The target is a bacterial transcriptional regulator of the ArsR family. The site is a mostly helical surface where nonpolar side chains lie among arginines and acidic residues.

Target sequence: METRKAVEALAALAQDTRLTVFRLLVRRGPEGLSAGDIAAAAGVAASTLSHHLAALERAGLLRSWRVQRQVFYATDLEGTRRLMAFLLEDCCQGRPDLCGIPDSVPPGSGPACPDPSCHPPER

The binder is a nanobody, which starts as: QLQLVESGGGLVQAGGSLRLSCTASGSANIMGWFRQGPGKEREFVASIFVDDGTTYYVDSVKGRFTISRDNAKNTLYLQMNSLKSEDTAVYYCAAMVFLRGSTEDHWGKGTRVTVSS

Backbone model:
């Protein structure tokens, strides 16, 4: 991920309403919520919500799809993962354990490495 | 059907305090309070996620109102402090239930709060 893209994603999250909406959708998970449900759950005015959702989606942090006459939103897992990978790629002098990530994880038990002798996904 | 019954409304002087309660007959994923003042549309006041207790508030009540929940009694509370005349409204308890591919919204009948000067 390019630095400019990371700055755009962080800028999209750097607003109280957009951060609230993003965290709500993280908690909901991949089934998502309609715009009406997002507004009701987090107290976001309907008149401004579409602008916030568009900004987050343009930044690659949300995805949307249509069900009947409603548009549903959820976190874009790929976009969110790319942002986190960018933030962590040089974190803690290349030592993930300093960022709360174990430097050694058995196969199938950790998020990033299937083999205890390997590094995260580039392996 | 999920039933929501509010109580605790009443008349209170400006600067005073009041605690609203809402008893739920079943489980929900999100619970909250809305209010409708005279001649106004219903507006969001506060919400709470039942699973982890994360809360949200409209800016006009931040620092004055506290939403909370007693899991054992399945009861939602709104502690309202430093009340102002503009807080005069009918307060509604609300709940959202997450279903596969949809949601269900449930509403109480409301409890009136009047703030006098």
């Amino acid at each position: 991920m390019e630095t400019r893209k990371a700055v755009e994603a962080l800028a999209a999250l750097a607003q109280d309403t957009r951060l609230t909406v993003f965290r709500l959708l993280v908690r909901r998970g991949p089934e998502g919520l309609s715009a009406g449900d997002i507004a009701a759950a987090a107290g976001v005015a309907a008149s401004t919500l579409s602008h916030h959702l568009a900004a987050l989606e343009r930044a690659g942090l949300l995805r949307s799809w249509r069900v009947q006459r409603q548009v549903f939103y959820a976190t874009d897992l790929e976009g969110t993962r790319r942002l986190m990978a960018f933030l962590l790629e040089d974190c803690c002098q290349g030592r993930p354990d300093l960022c709360g990530i174990p430097d050694s994880v058995p196969p199938g038990s950790g998020p990033a490495c299937p083999d205890p002798s390997c590094h995260p996904p580039e392996r | 059907q999920l039933q929501l019954v509010e109580s605790g409304g009443g008349l209170v002087q400006a600067g005073g305090s009041l605690r609203l309660s809402c008893t739920a007959s079943g489980s929900a994923n999100i619970m909250g309070w809305f209010r409708q003042g005279p001649g106004k549309e219903r507006e969001f006041v506060a919400s709470i996620f039942v699973d982890d207790g994360t809360t949200y508030y409209v800016d006009s009540v931040k620092g004055r109102f506290t939403i909370s929940r007693d899991n054992a009694k399945n009861t939602l509370y709104l502690q309202m402090n430093s009340l102002k005349s503009e807080d005069t409204a009918v307060y509604y308890c609300a709940a959202m239930v997450f279903l596969r591919g949809s949601t269900e919204d449930h509403w109480g009948k409301g409890t009136r709060v009047t703030v006098s000067s």

Numbering runs sequentially along each chain, without an antibody scheme. All structures and binding outcomes here are computational estimates, and none has been measured.

Q: What happens if the binder takes F to I at position 49, Y to N at position 56 and S to W at position 102?

A: The candidate ranks far lower than the start, with no reliable pose. Binder F49 originally rests on target L24 and R27, Y56 rests on target T20 and A42, and S102 grazes target R28. Losing two aromatic rings may cost packing, but no substitution can be singled out.

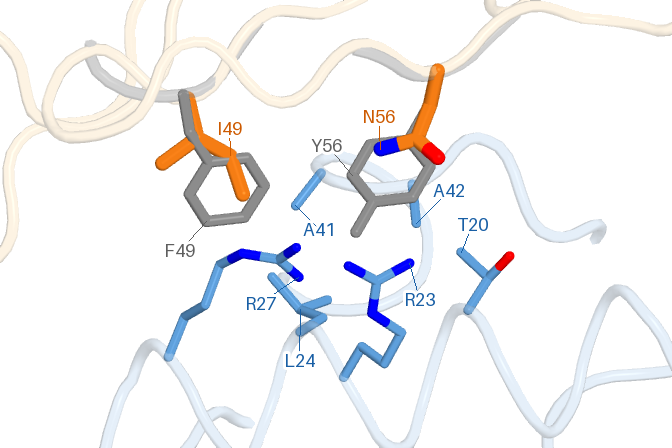
Y to N at position 56 and F to I at position 49 are laid onto the earlier pose, with old side chains gray, new ones orange and target residues, including T20, L24, R27 and A42, blue. Only one of the repeated predictions is pictured each time, with dashes for its possible hydrogen bonds; only those that persist from model to model count as bonds in the text.

Q: What about G to I at position 101, in CDR3?

A: Predicted binding is weaker. The glycine backbone hydrogen bonds to target E31, whereas the candidate cannot be placed confidently. A branched side chain may restrict the loop's shape.

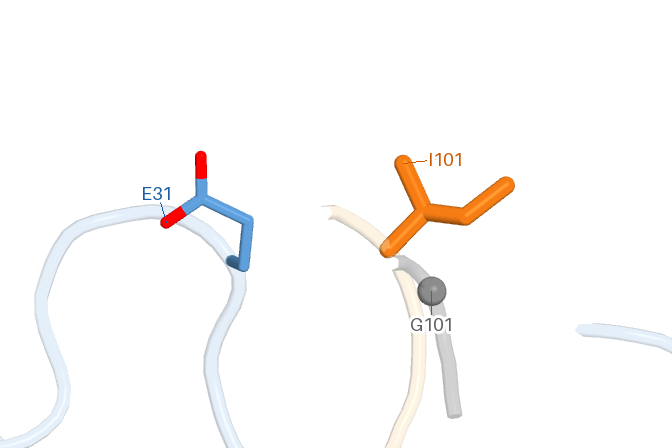
G to I at position 101 is shown with target E31.

Q: How does T to V at position 103 fare?

A: It ranks lower, and its pose is uncertain. Valine is similar in shape but lacks threonine's hydroxyl, so losing the hydrogen bond to target D37 is a plausible cause.

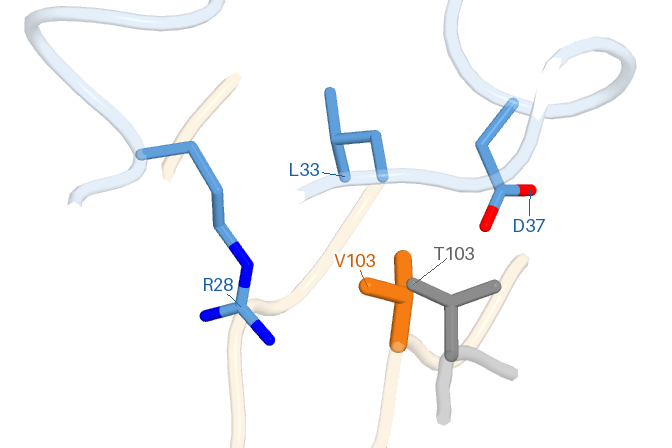
T to V at position 103 appears with target R28, L33 and D37.

Q: Suppose we combine F to Y at position 98, L to Y at position 99 and G to K at position 101?

A: The modelled interaction gets much weaker. Binder F98 originally lies against target R28, while the backbones of L99 and G101 hydrogen bond to target R28 and E31, respectively. No dependable pose reveals which change matters.

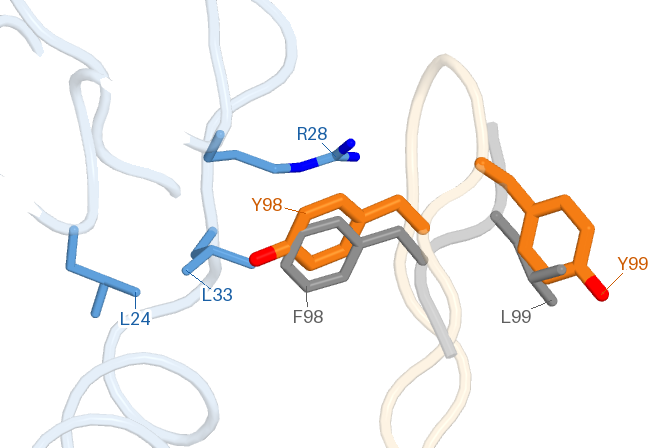
F to Y at position 98 and L to Y at position 99 appear with target L24, R28 and L33.

Q: What does S to L at position 47, just before CDR2, do?

A: It is computed to be strongly unfavorable. Serine hydrogen bonds to the backbone of target A41. Leucine's side chain cannot, and may crowd that spot, though its placement is unresolved.

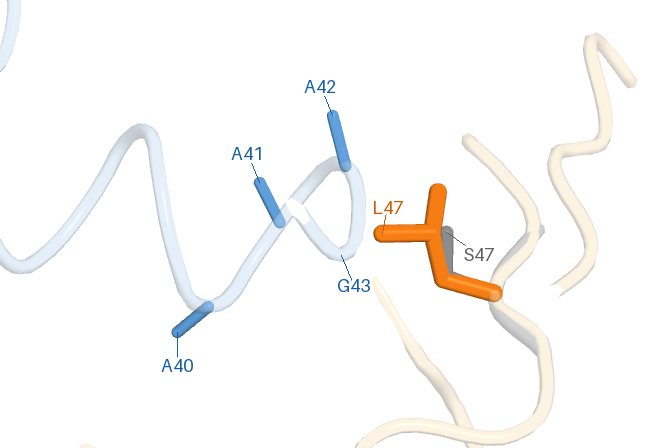
S to L at position 47 is laid onto the earlier pose beside target A40 through G43.

Q: And Y to W at position 56, just after CDR2?

A: Predicted binding is essentially unchanged, so tyrosine stays. Tryptophan keeps the packing against target T20 and A42 and adds a hydrogen bond to the A42 backbone, without evident benefit.

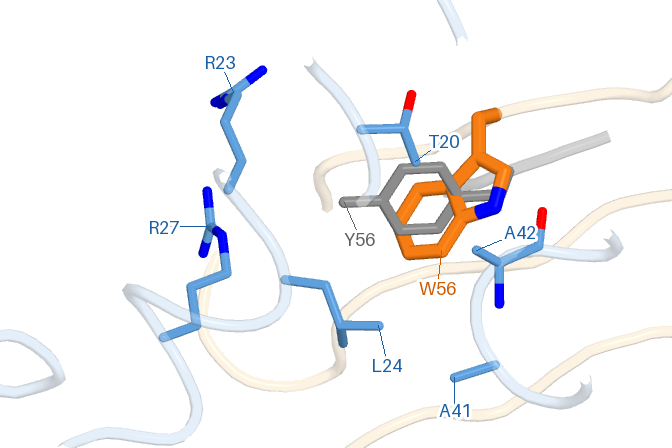
Y to W at position 56 is shown with target residues including T20 and A42.

Q: What about Y to R at position 56?

A: It ranks about level and is not kept. Arginine forms a salt bridge with target D16 and hydrogen bonds to target T17, T20 and the A42 backbone. Binder D52 gains a salt bridge to target R23, while binder T54 loses its hydrogen bond to target R27. The cost of stripping water from polar groups may offset the gains.

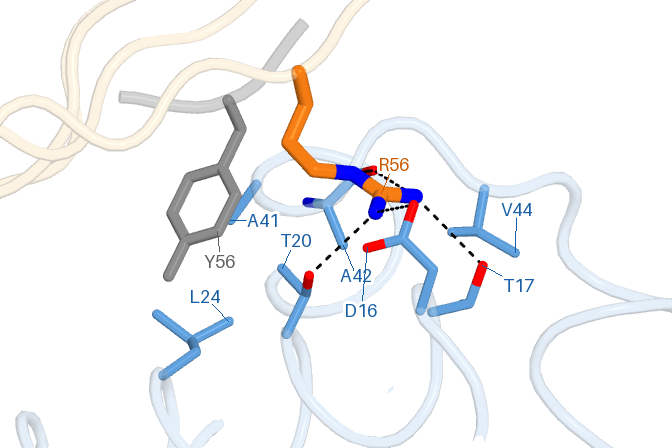
Y to R at position 56 appears with target D16, T17, T20 and A42.

Q: What follows from D to K at position 105, late in CDR3?

A: The candidate is predicted to bind better and becomes the best design so far. Aspartate puts a negative charge near target D37, whereas lysine packs against it and forms a salt bridge. Turning repulsion into attraction probably explains the gain, although other contacts shift too, including a new salt bridge from binder D52 to target R23.

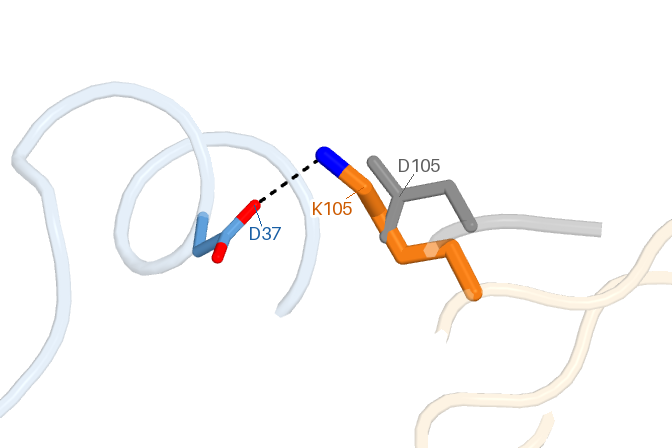
D to K at position 105 is shown with target D37.

Q: With K105 in place, how does T to R at position 103 do?

A: It is predicted to bind worse. Threonine now touches target L33 and hydrogen bonds to D37. Arginine gives up L33 for packing and a salt bridge with D37. The contacts do not clearly explain the drop, though binder K105 may already satisfy that charge.

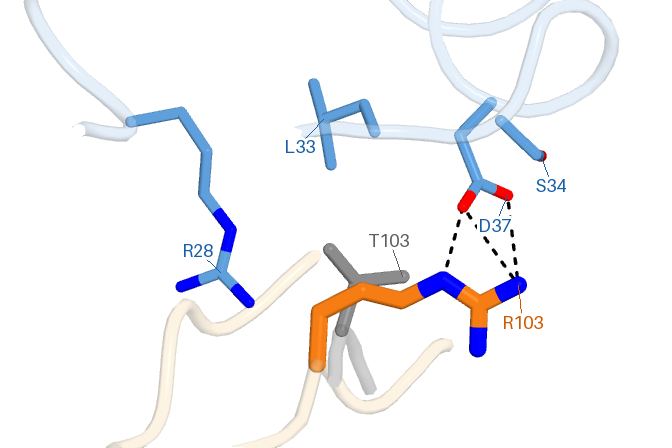
T to R at position 103 appears with target R28, L33, S34 and D37.

Q: What about F to D at position 49, in CDR2?

A: The ranking hardly moves, and phenylalanine stays. Aspartate loses the packing on target L24 but adds a salt bridge to its contact with target R27, perhaps an even trade.

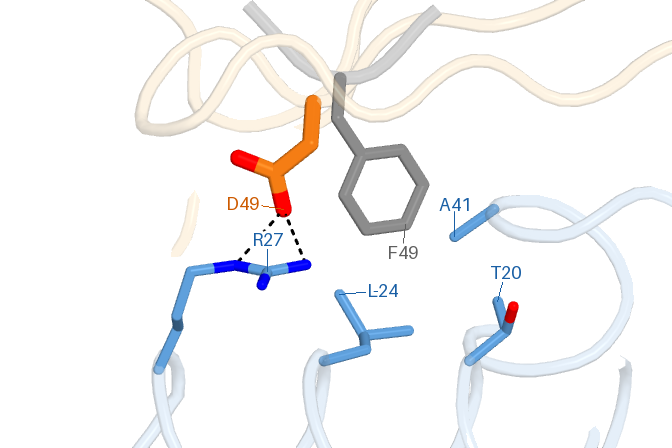
F to D at position 49 is shown with target T20, L24, R27 and A41.

Q: Suppose we make G to H at position 101, S to W at position 102 and T to K at position 103?

A: Predicted binding is far weaker, and no trustworthy pose emerges. The original residues hydrogen bond to target E31, R28 and D37, respectively. Three larger side chains in a row may not fit.

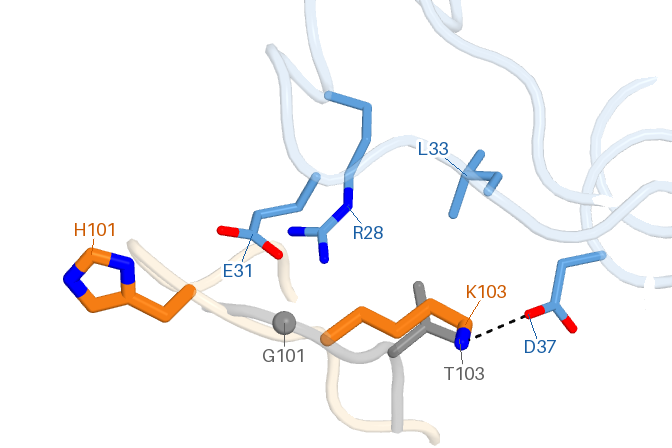
T to K at position 103 and G to H at position 101 appear with target R28, E31, L33 and D37.

Q: How does F to D at position 98 fare?

A: It ranks much lower and cannot be positioned reliably. In the best design so far, the ring nestles against target L24, R28 and L33. Aspartate probably suits those leucines poorly, despite the nearby arginine.

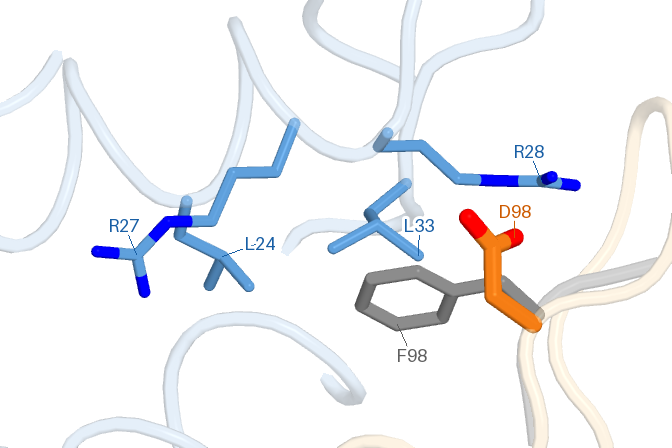
F to D at position 98 is laid onto the earlier pose beside target L24, R27, R28 and L33.

Q: What does Y to M at position 56 do?

A: The modelled interaction gets stronger, and methionine is carried forward. It gives up tyrosine's hydrogen bond to target T20 but packs against both T20 and A42, while binder F44 regains contact with A42. A flexible nonpolar chain may fit this patch more comfortably.

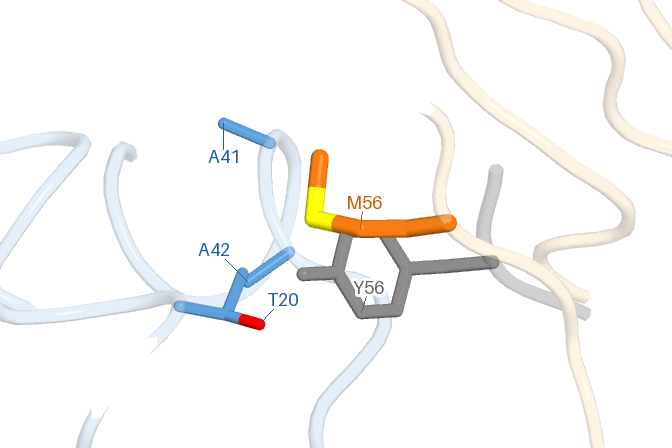
Y to M at position 56 appears with target T20, A41 and A42.

Q: And S to G at position 102?

A: It is computed to be roughly neutral, so serine stays. The hydrogen bond to target R28 uses the binder's backbone and survives, which may explain the tolerance.

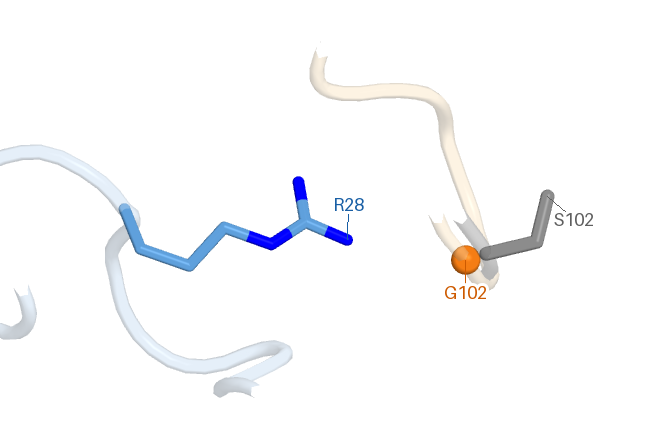
S to G at position 102 is shown with target R28.

Q: What if we combine G to S at position 101, S to G at position 102 and T to V at position 103?

A: This candidate ranks higher and becomes the best design so far. The segment loses its hydrogen bonds to target E31, R28 and D37 and now only brushes the surface, while binder K105 renews its packing against D37. These contacts do not readily explain the gain. Valine alone ranks lower in the starting design, so its effect may depend on its neighbors or on K105.

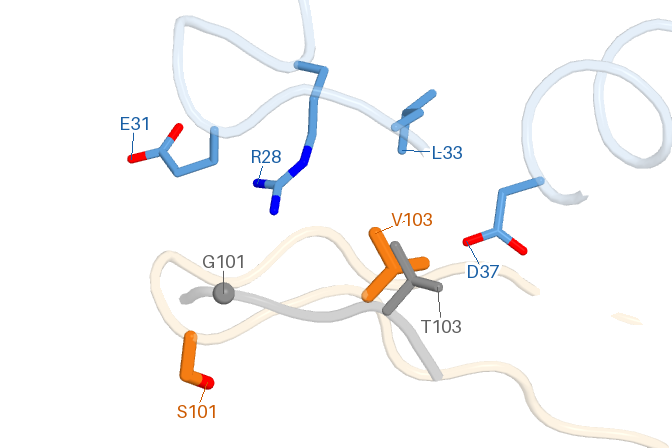
T to V at position 103 and G to S at position 101 appear with target R28, E31, L33 and D37.

Q: What about F to E at position 98?

A: It is predicted to bind far worse, with no settled pose. Glutamate is longer than aspartate but likewise charged, and probably cannot replace the ring against target L24, R28 and L33.

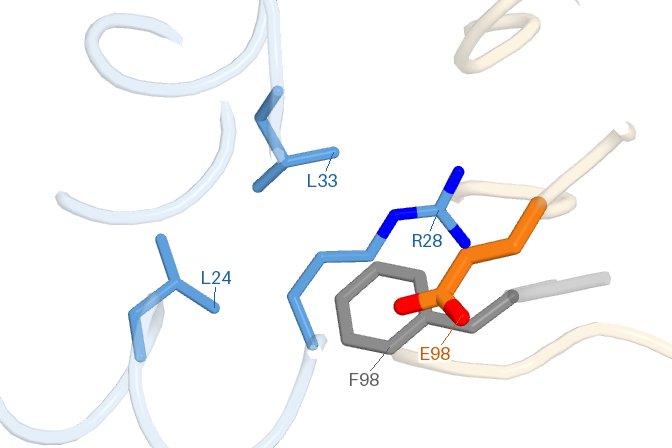
F to E at position 98 is shown with target L24, R28 and L33.

The best design overall carries M56, S101, G102, V103 and K105. It ranks far higher than the start, and its interface is predicted with moderate confidence.

Final sequence: QLQLVESGGGLVQAGGSLRLSCTASGSANIMGWFRQGPGKEREFVASIFVDDGTTMYVDSVKGRFTISRDNAKNTLYLQMNSLKSEDTAVYYCAAMVFLRSGVEKHWGKGTRVTVSS

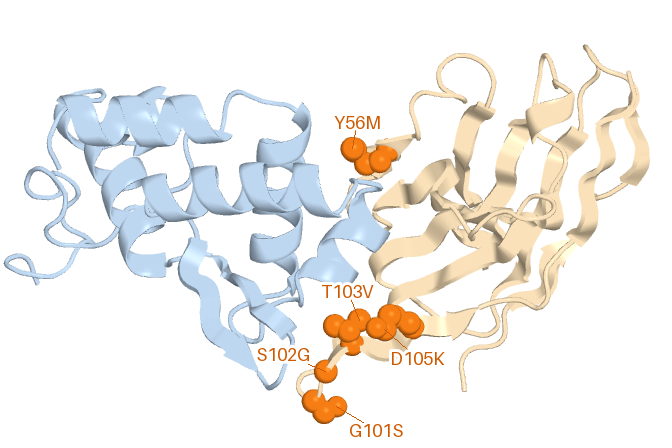
The final complex shows the target in pale blue, the binder in pale orange and side chains that differ from the start as orange spheres.

The predictions favor a binder with a positive side chain at position 105, facing target D37, and phenylalanine at 98, against target L24, R28 and L33. They also favor methionine at 56, over target T20 and A42, and a small hydrogen-bonding serine at 47. Around these, binder F34, F44 and M96 cover the target's A40 to G43 stretch, binder D51 and D52 pair with target arginines, and the backbone of binder L99 holds target R28. Position 49 accepts phenylalanine or aspartate.

They disfavor acids at binder positions 98 and 105, leucine at 47, and bulky residues across 101 to 103, where compact side chains, judged in combination, rank highest.